Mutations in an antibody Fv against Ribonuclease VapC from Bifidobacterium

The binder's heavy chain covers a mostly helical face of Ribonuclease VapC, where greasy side chains lie beside a charged loop. VapC proteins are generally known as the toxin half of bacterial toxin-antitoxin pairs. The binder is an antibody Fv, one heavy and one light variable domain.

Target: MNGGADARRYLLDTNVLSEAMKRDCDPHVLDFLQSLDLPQAFISTISVTELLHGIERLPDGKRRRQLEQALEHLLATFGSRILPFDLPASLNCAAMLAMRERNGRPTAFADAQIAATAKANACVVATRNIKDFEGAGVQLVDPWDF

Starting design: VH: QVQLQHSGGGLEQPGGSLRISCAASGFIHGFMDSSWVRQAPGKGLQWVSTIDADDGETHYADSVRGRFTVSRDTSKNMVYLQMNSLRVEDTALYYCVKSKGESFFWGQGTLVTVSS VL: DIQMTQSPATLSVSPGETVTLSCRASQSVGSSVAWYRHKAGQAPMILVSGPRSRQSGAPARFSGSGYGTEFTLTITSLQSEDFAVYYCLQYNSYPYTFGQGTKVEVK

The predicted pose of the binder on its target:
């Protein structure tokens, strides 16, 4: 008998977070994100880096300031649910990189870090780029197909 | 699943103060504009105030400007309406409304009654 | 302030008919118009916005259309609960403003 609670944990990849920050977010992604209770949603410090890097490259202006405020809000919302790339994640990451290389499907280091962080924390990875994570030993969901 | 929860309504006298609040349980609601919309008995909907998700700017209907303050606590995903100098015409069912693009999401409302 | 002008003020129709309500903005509001239905003694129900996007819980017989300054709400196969007052709202520019309403009543 499966007696589990409906408390599945999701690590949201950078592309999902970028979509959430848009004013005209894809309706399927919006529906997916609405189906999550706040305690179910996690993000990686790697995604924080990627989002901030993208903002830092923008010229000064209203759009940049809006995105800075959105990122600040995101950080406040997630708090302790911002997962670091720590030792358990590092061990998973090394194994994932090697496995993907042996299978002829090498993985970008950032993607491997995100997947390994998810594995270390028993999270499903929510991402648009399912193929970049296949075979990495983590469960996947594509919010655009929700 | 419950997405928006109201609290803080009640009865007050003219000139009094009351704070109502709206708690969101979903991650995405923190990235939406938050509005207060009210319905007085026997009347249609009236927009009261909005706090912009992107820059936190606040906006008010003329009838409440200077008396009401909308605010948010981003760490708790809470939206507040502080209502000061209450008047009888502020009596209404107050709705928390979250919006993103063309999508609107409504709370159940909380009743505020102002009478002597 | 952007004035929203609704027409007609009153519409007398029979159940099952298809009706179209109009709303005109005093200046362009792009696509940022919403419609709601208000029945006496009940909470209002938001129907459509943007203006084509049907809101959660709104029956499929409601459809919105328009852009700029001219907007319509179409109700196909009018049901008994649809005899009510309908309001348009612009949410393009602060302050957000409502039309004066169109009463849909049984013929």
């Amino acid at each position: 008998m499966n007696g589990g609670a409906d408390a599945r944990r999701y690590l949201l990849d950078t592309n999902v977070l970028s979509e959430a920050m848009k004013r005209d977010c894809d309706p399927h992604v919006l529906d997916f994100l609405q189906s999550l209770d706040l305690p179910q949603a996690f993000i990686s410090t790697i995604s924080v880096t990627e989002l901030l890097h993208g903002i830092e490259r923008l010229p000064d202006g209203k759009r940049r300031r809006q995105l800075e405020q959105a990122l600040e809000h995101l950080l406040a919302t997630f708090g302790s649910r911002i997962l670091p790339f720590d030792l358990p994640a590092s061990l998973n990451c090394a194994a994932m990189l090697a496995m993907r290389e042996r299978n002829g499907r090498p993985t970008a280091f950032a993607d491997a870090q995100i997947a390994a962080t998810a594995k270390a924390n028993a999270c499903v990875v929510a991402t648009r780029n399912i193929k970049d994570f296949e075979g990495a030993g983590v469960q996947l969901v594509d919010p655009w197909d929700f | 699943q419950v997405q928006l929860q109201h609290s803080g309504g009640g009865l007050e006298q003219p000139g009094g103060s009351l704070r109502i609040s709206c708690a969101a349980s979903g991650f995405i609601h923190g990235f939406m504009d938050s509005s207060w919309v009210r319905q007085a008995p026997g009347k249609g909907l009236q927009w009261v105030s909005t706090i912009d998700a992107d820059d936190g700017e606040t906006h008010y209907a003329d009838s409440v400007r200077g008396r009401f303050t909308v605010s948010r606590d981003t760490s708790k995903n809470m939206v507040y309406l502080q209502m000061n100098s209450l008047r009888v015409e502020d009596t209404a069912l107050y709705y928390c409304v979250k919006s993103k693009g063309e999508s609107f999401f409504w709370g159940q409302g909380t009743l505020v009654t102002v009478s002597s | 302030d952007i004035q929203m002008t609704q027409s007609p003020a009153t519409l007398s129709v029979s159940p099952g008919e298809t009706v179209t309500l109009s709303c005109r903005a005093s200046q362009s509001v792009g696509s940022s118009v919403a419609w709601y239905r208000h029945k006496a003694g009940q909470a209002p129900m938001i129907l459509v916005s943007g203006p084509r996007s049907r809101q959660s819980g709104a029956p499929a017989r409601f459809s919105g259309s328009g852009y700029g300054t001219e907007f319509t709400l179409t109700i196909t196969s009018l049901q008994s609960e649809d005899f009510a007052v309908y309001y348009c709202l612009q949410y393009n520019s602060y302050p957000y403003t409502f039309g004066q309403g169109t009463k849909v009543e049984v013929k």

Residues are numbered sequentially along each chain as shown, not by an antibody scheme. The structures were computed, and so was every verdict on whether a mutation helped, hurt or made no difference to binding; nothing here was measured.

In the starting model, heavy Phe27 and Ile28 packed among target Ala20, Leu30 and Leu33, and heavy Phe31 lay on target Met21, His73 and Leu74. Heavy Asp33 and Asp54 formed salt bridges with target Arg23, and heavy Lys100 reached the backbone of target Ala20 and Lys22. The light chain made no steady contact. Each trial below was built on the working design, meaning the best one so far.

Trial 1. The mutations were heavy G30L + D54E + D55H. Heavy Gly30 made a backbone hydrogen bond to target His73, Asp54 paired with target Arg23, and Asp55 lightly touched target Gln69. Predicted binding was much reduced, and the starting design remained the working design. The variant could not be placed reliably on the target, so its new contacts are unknown. D54E kept the negative charge; a likelier problem is the bulk of leucine where glycine had no side chain, though the trio was not separated.

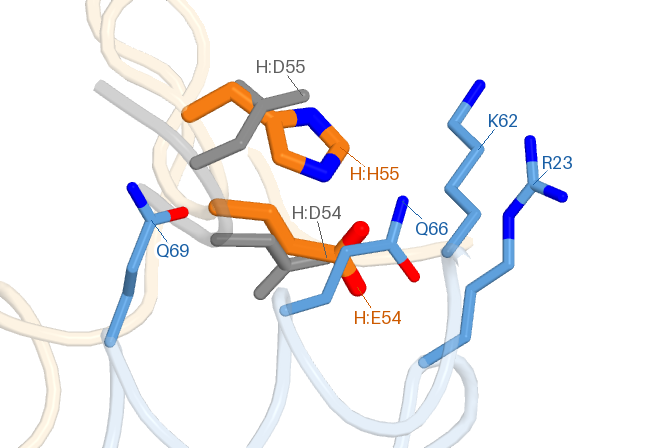
Close-up of heavy D54E and D55H, with the old side chains gray, the new ones orange, and target Arg23, Lys62, Gln66 and Gln69 blue. Throughout, dashed lines are the polar contacts of just the one model drawn; some don't hold up in repeat predictions, and the text doesn't count them.

Trial 2. Heavy F31N + F105V changed two aromatic residues. Phe31 packed on target Met21, His73 and Leu74, while Phe105 packed on target Leu30 and Gln34. The pair left predicted binding much reduced, and the working design did not change. Again the model gave no dependable placement. Both new side chains are smaller, and asparagine is also polar, so a loss of greasy contact is the probable reason.

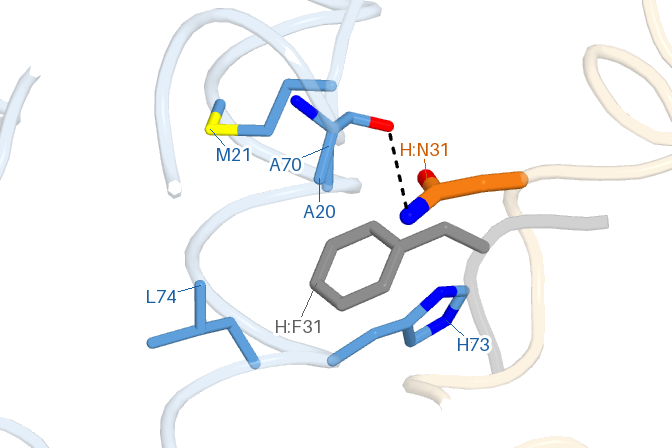
Close-up of heavy F31N with target Ala20, Met21, Ala70, His73 and Leu74.

Trial 3. Three heavy-chain mutations came together: H29Q + A53S + D55T. His29 brushed target Gln34, Ala53 had no steady contact, and Asp55 only grazed target Gln69. Predicted binding was improved, and all three mutations were carried into the working design. Thr55 now packed on target Gln66, Ser53 lightly touched target His73, and Gln29 still brushed Gln34. Heavy Phe27 gained a backbone-to-backbone hydrogen bond with target Leu36, while Ile28 lost its packing on Leu30. An uncharged threonine may suit the neutral Gln66 better than aspartate did, but the trial does not isolate it.

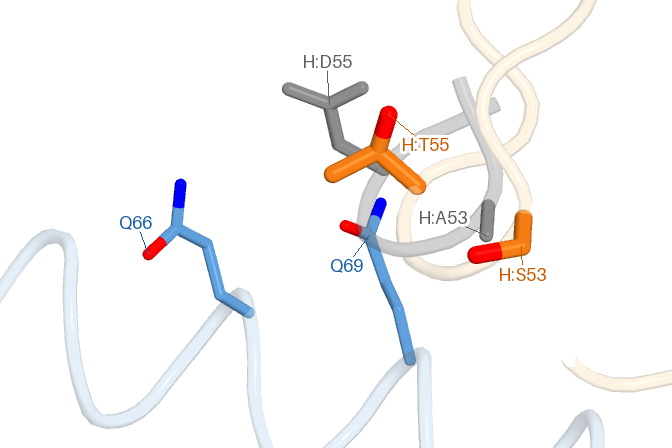
Close-up of heavy D55T and A53S with target Gln66 and Gln69.

Trial 4. Heavy S103I was joined by light S32Y. Heavy Ser103 made slight contact with target Leu30; light Ser32 had no steady contact. The result was improved predicted binding, and both mutations entered the working design. Ile103 packed on Leu30, as did heavy Lys100, while heavy Phe27 reached target Leu36 and heavy Phe31 reached target Ala20. There were losses too: the salt bridge from heavy Asp33 to target Arg23, a backbone hydrogen bond from heavy Ser25 to target Leu38, and Lys100's packing on target Cys25. Light Tyr32 still had no steady contact, so greasy Ile103 against Leu30 is the more visible explanation, though not a proven one.

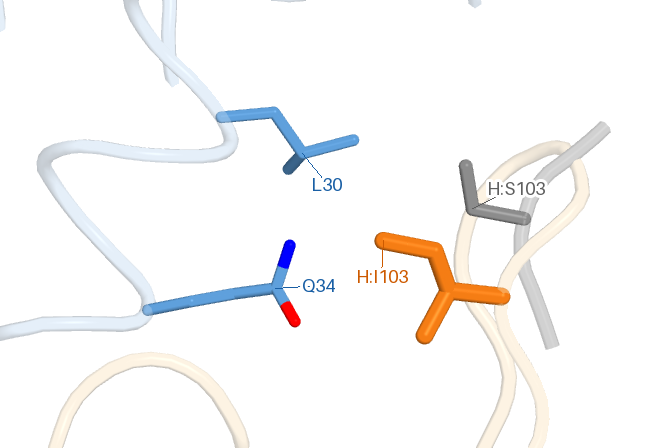
Close-up of heavy S103I with target Leu30 and Gln34.

Trial 5. Heavy D54S was combined with light R54S + S93E. In the working design heavy Asp54 had only light contact with target Met21, Gln69 and Ala70, and neither light-chain residue held the target. Predicted binding was essentially unchanged, and the mutations were not carried forward. Heavy Ser54 formed a backbone-to-backbone hydrogen bond with Ala70, and light Tyr32 gained a hydrogen bond to target Asp24. The aspartate's charge had little to do in this pose, which may be why its removal mattered so little.

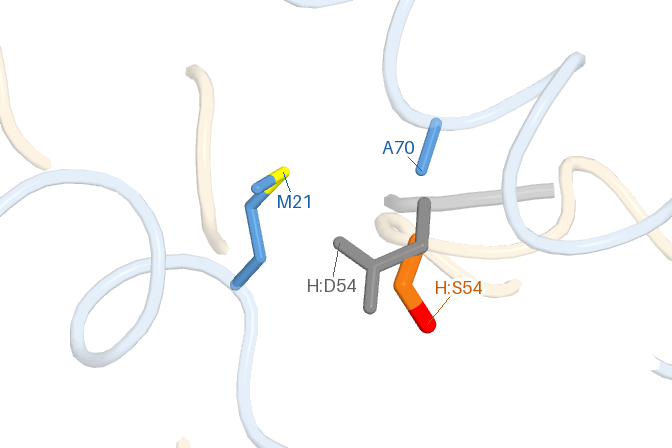
Close-up of heavy D54S with target Met21 and Ala70.

Trial 6. The mutations were heavy S53D + T55K + I103N. Ser53 lightly touched target His73, Thr55 packed on target Gln66, and Ile103 packed on target Leu30. Predicted binding was much reduced, leaving the working design in place. No trustworthy pose emerged for the variant. Polar asparagine is a poor substitute for isoleucine against a leucine, which may account for part of the loss; the two new charges may also have contributed.

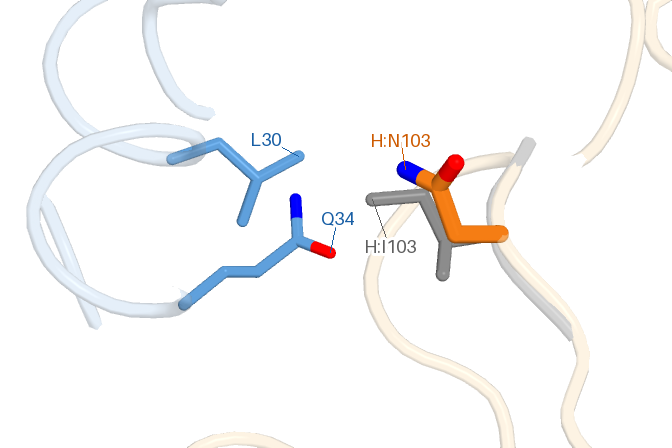
Close-up of heavy I103N, laid onto the earlier design's pose, with target Leu30 and Gln34.

Trial 7. Heavy G26D + K100Y came next. Gly26 lightly touched target Leu36 and Leu38. The side chain of Lys100 hydrogen-bonded to the backbone of target Ala20 and Lys22 and also packed on target Leu30. With both mutations, predicted binding fell by a large margin, and neither was kept. The variant's position on the target was too uncertain to read contacts from. Tyrosine can form hydrogen bonds but lacks lysine's positive charge and flexible chain, a plausible reason for the loss.

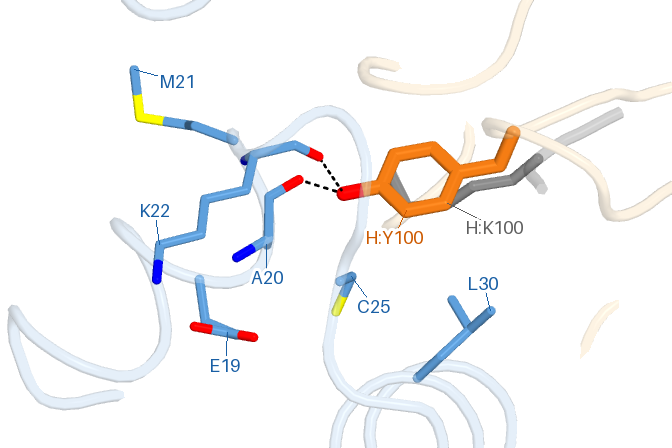
Close-up of heavy K100Y with target Glu19, Ala20, Met21, Lys22, Cys25 and Leu30.

Trial 8. Heavy E57Q + F105D altered a hydrogen bond from Glu57 to target Gln66 and a light touch by Phe105 on target Gln34. Predicted binding was much reduced, so the working design stood. Neither Gln57 nor Asp105 kept a steady contact. Glutamine can also hydrogen-bond, so the loss at position 57 is not obvious from its chemistry; replacing a greasy ring with a charge at position 105 may have been the heavier cost.

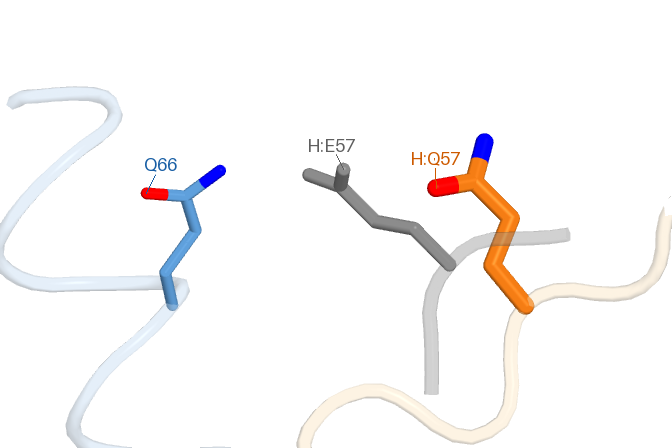
Close-up of heavy E57Q with target Gln66.

Trial 9. Heavy F27Y + G101S were made together. Phe27 packed among target Leu12, Leu33, Leu36, Leu38, Ala41 and Phe78 and shared a backbone hydrogen bond with Leu36; Gly101 just touched target Arg23. Despite the modest size of these mutations, predicted binding was much reduced, and both were dropped. Tyr27 kept the packing but lost the backbone bond. Ser101 hydrogen-bonded to the backbone of Arg23 and Cys25, and light Tyr32 gained contacts with Arg23 and target Asp24. The contact list does not account for so large a drop; a polar hydroxyl placed in greasy surroundings is one possibility.

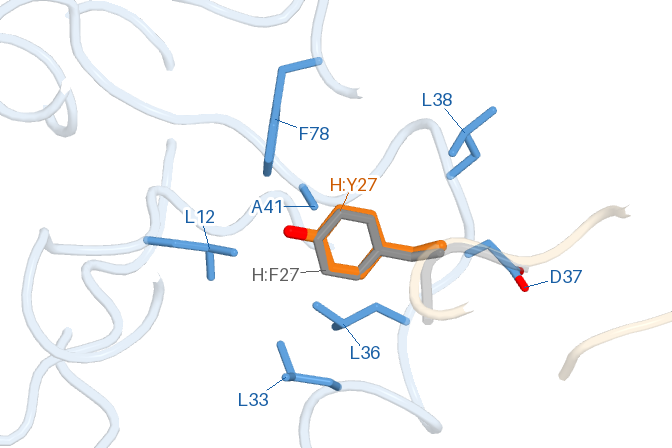
Close-up of heavy F27Y with target Leu12, Leu33, Leu36, Asp37, Leu38, Ala41 and Phe78.

Trial 10. Heavy D54S appeared here with light Q55M. Asp54 had its light contacts with target Met21, Gln69 and Ala70, and light Gln55 had no steady contact. There was no real change in predicted binding, and the working design was retained. As in Trial 5, Ser54 formed a backbone hydrogen bond with Ala70 and light Tyr32 one with target Asp24. Light Met55 stayed clear of the target, which fits its lack of visible effect.

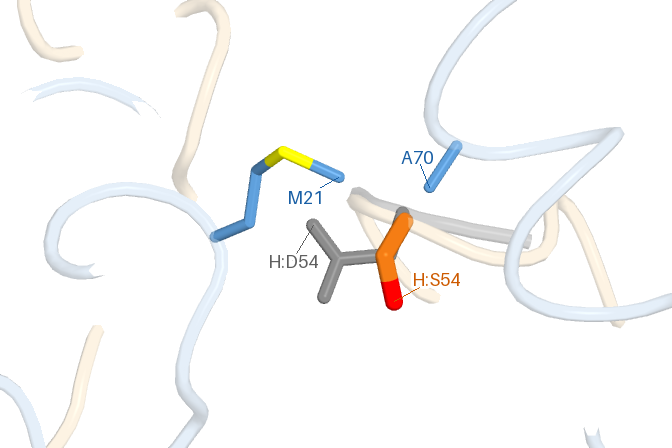
Close-up of heavy D54S with target Met21 and Ala70.

Trial 11. Heavy F27N + G30L affected the residue packed among target Leu12, Leu33, Leu36, Leu38, Ala41 and Phe78, and the glycine whose backbone hydrogen-bonded to target His73. Predicted binding was much reduced, and the working design was kept. The variant had no settled placement. Asparagine is small and polar where the target offers mostly greasy side chains, a likely handicap, though leucine at position 30 may share the blame.

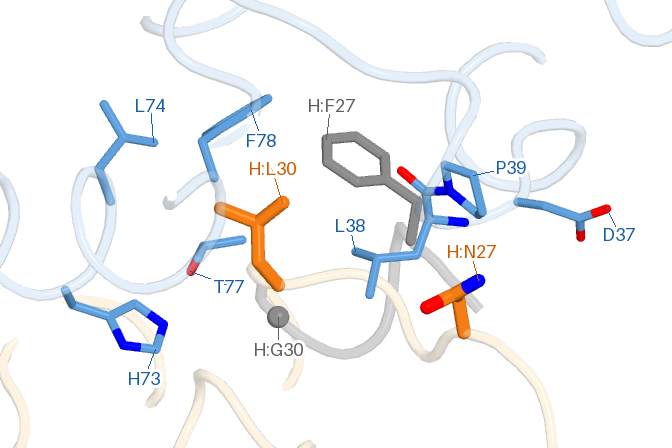
Close-up of heavy F27N and G30L, laid onto the earlier design's pose, with target Asp37, Leu38, Pro39, His73, Leu74, Thr77 and Phe78.

Trial 12. The mutations were heavy G26R + G101K + F105L. Gly26 lightly touched target Leu36 and Leu38, Gly101 touched target Arg23, and Phe105 touched target Gln34. Predicted binding was plainly reduced, and none of the three was kept. Arg26 nevertheless formed a salt bridge with target Asp37 and hydrogen-bonded to the backbone of Gln34, while Lys101 packed on target Asp24. Leu105 still only touched Gln34. Meanwhile heavy Phe27 lost Leu36, Phe31 lost target Ala20, and Thr55 lost target Gln66. The new charged contacts apparently did not repay that lost packing.

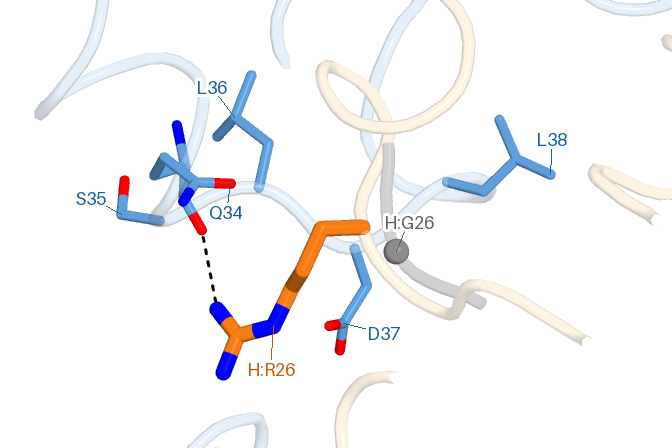
Close-up of heavy G26R with target Gln34, Ser35, Leu36, Asp37 and Leu38.

Trial 13. Heavy S53T + E57N + K100W replaced a serine lightly touching target His73, a glutamate hydrogen-bonded to target Gln66, and the lysine holding the backbone of target Ala20 and Lys22. The trio gave much reduced predicted binding and went no further. Its pose was not dependable. Tryptophan is bulky and carries no positive charge, so it probably cannot replace lysine here, but the other two mutations may also have hurt.

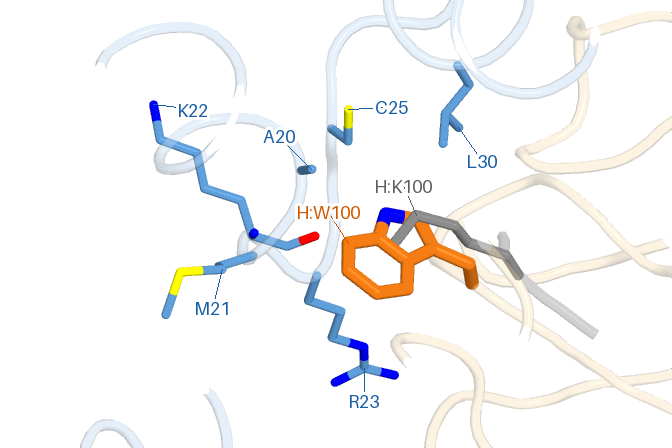
Close-up of heavy K100W with target Ala20, Met21, Lys22, Arg23, Cys25 and Leu30.

Trial 14. Heavy I28N + F31L altered neighboring greasy contacts: Ile28 on target Leu30, Leu33 and Gln34, and Phe31 on target Ala20, Met21 and Leu74. Predicted binding was much reduced, and the working design was unchanged. The model could not settle the variant on the target. Asparagine brings polarity to a greasy site, and leucine lacks phenylalanine's aromatic ring; either could explain the result.

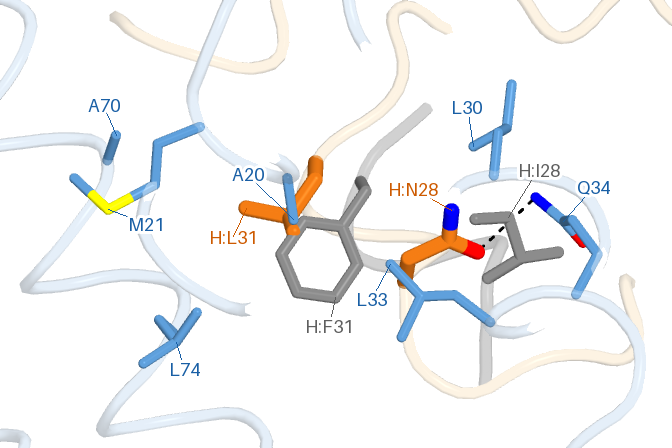
Close-up of heavy F31L and I28N with target Ala20, Met21, Leu30, Leu33, Gln34, Ala70 and Leu74.

Trial 15. Heavy I28F + F105Y kept both positions largely hydrophobic. Ile28 packed on target Leu30, Leu33 and Gln34, and Phe105 lightly touched Gln34. Even so, predicted binding was much reduced, and neither mutation was adopted. Phe28 kept the same three partners, and Tyr105 gained a hydrogen bond to Gln34. However, heavy Phe31 lost its packing on target Leu74, and Lys100 lost Leu30. The larger ring at position 28 may have disturbed its neighbors.

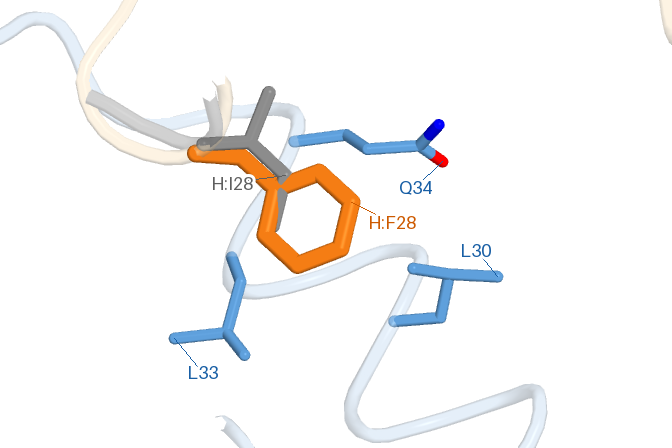
Close-up of heavy I28F with target Leu30, Leu33 and Gln34.

Trial 16. Heavy S53A + T55D, which restored the starting residues at both positions, were joined by light Y91F. Ser53 touched target His73, Thr55 packed on target Gln66, and light Tyr91 had no steady contact. Predicted binding was much reduced, and the working design was left as it was. Ala53 still touched His73, and Asp55 packed on Gln66 and even hydrogen-bonded to it. The contacts therefore do not explain the loss, though the cost of placing a charge against a neutral partner might.

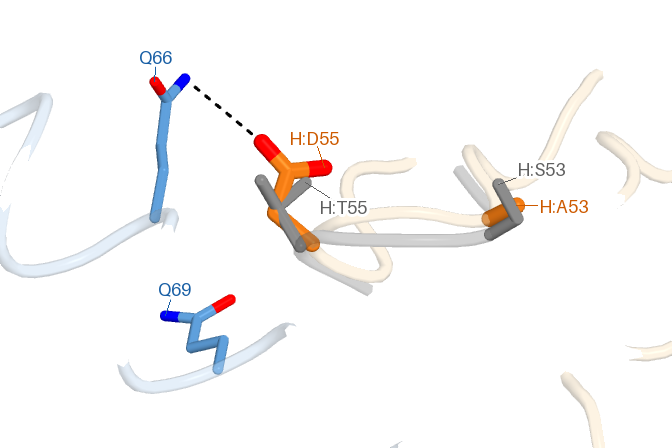
Close-up of heavy T55D and S53A with target Gln66 and Gln69.

Trial 17. The mutations were heavy I28L + T55D + I103S. Ile28 packed on target Leu30, Leu33 and Gln34, Thr55 on target Gln66, and Ile103 on Leu30. Predicted binding was much reduced, and the working design held. Leu28 and Asp55 kept their partners, but Ser103 only grazed Leu30. Heavy Asp33 regained its salt bridge with target Arg23, and heavy Phe105 packed on Gln34, while Phe27 lost Leu36 and Ala41 and Phe31 lost Ala20. Losing the greasy side chain at position 103 is one likely cause among the three mutations.

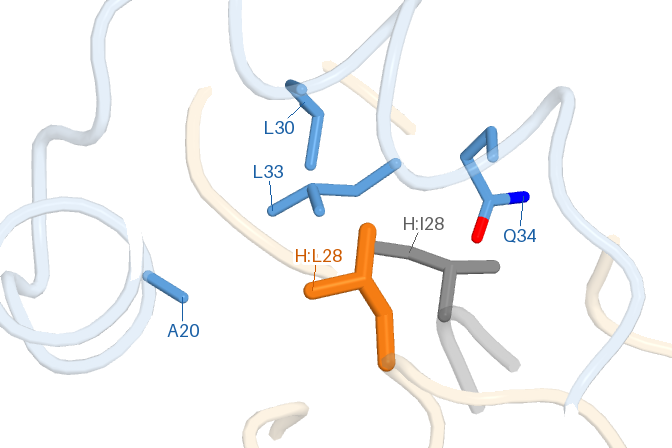
Close-up of heavy I28L with target Ala20, Leu30, Leu33 and Gln34.

The overall best was the design from Trial 4, carrying heavy H29Q, A53S, D55T and S103I with light S32Y. Its predicted binding was far better than that of the starting design, though its modelled interface is only moderately confident.

Final design: VH: QVQLQHSGGGLEQPGGSLRISCAASGFIQGFMDSSWVRQAPGKGLQWVSTIDSDTGETHYADSVRGRFTVSRDTSKNMVYLQMNSLRVEDTALYYCVKSKGEIFFWGQGTLVTVSS VL: DIQMTQSPATLSVSPGETVTLSCRASQSVGSYVAWYRHKAGQAPMILVSGPRSRQSGAPARFSGSGYGTEFTLTITSLQSEDFAVYYCLQYNSYPYTFGQGTKVEVK

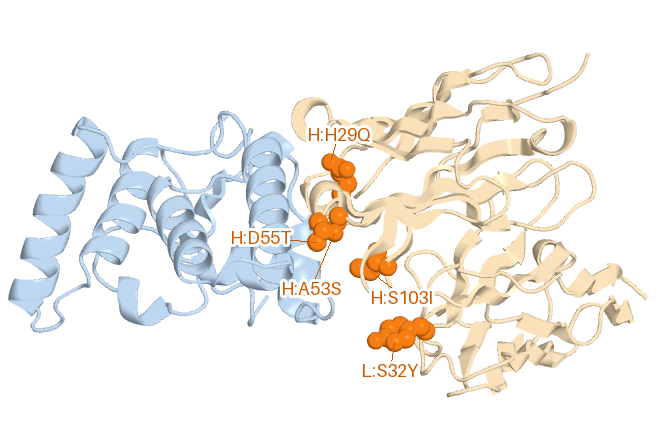
The whole final complex, with the target pale blue, the binder pale orange, and the side chains that differ from the start as orange spheres.

What this target wants from a binder, as far as the predictions show, is a greasy heavy-chain surface with a few well-placed polar contacts. They favor phenylalanine at heavy 27, among target Leu12, Leu33, Leu36, Leu38, Ala41 and Phe78, and at heavy 31, over Ala20, Met21 and Leu74. Isoleucine is favored at heavy 28, against Leu30, Leu33 and Gln34, and at heavy 103, against Leu30. Every replacement tried at 27, 28 and 31 came in a losing combination, as did a return to serine or a change to asparagine at 103.

Among the polar positions, the predictions favor lysine at heavy 100, whose side chain reaches the backbone of Ala20 and Lys22, and glutamate at heavy 57, which hydrogen-bonds to Gln66. At heavy 55, uncharged threonine beside Gln66 fared better than aspartate or lysine. Glycine is the safer choice at heavy 30, where leucine appeared in two losing combinations, and probably at 26 and 101. Phenylalanine at 105 also survived every challenge, though its own contact became slight. Heavy 54 is more forgiving, since serine there twice left predicted binding unchanged.

The things to avoid are polar or charged side chains in the greasy patch, and trading its packing for new salt bridges or hydrogen bonds. Most mutations were tested in groups, so these preferences belong to combinations more securely than to single residues. The light chain has no steady contact in the final model, and its part in the improvement remains unresolved.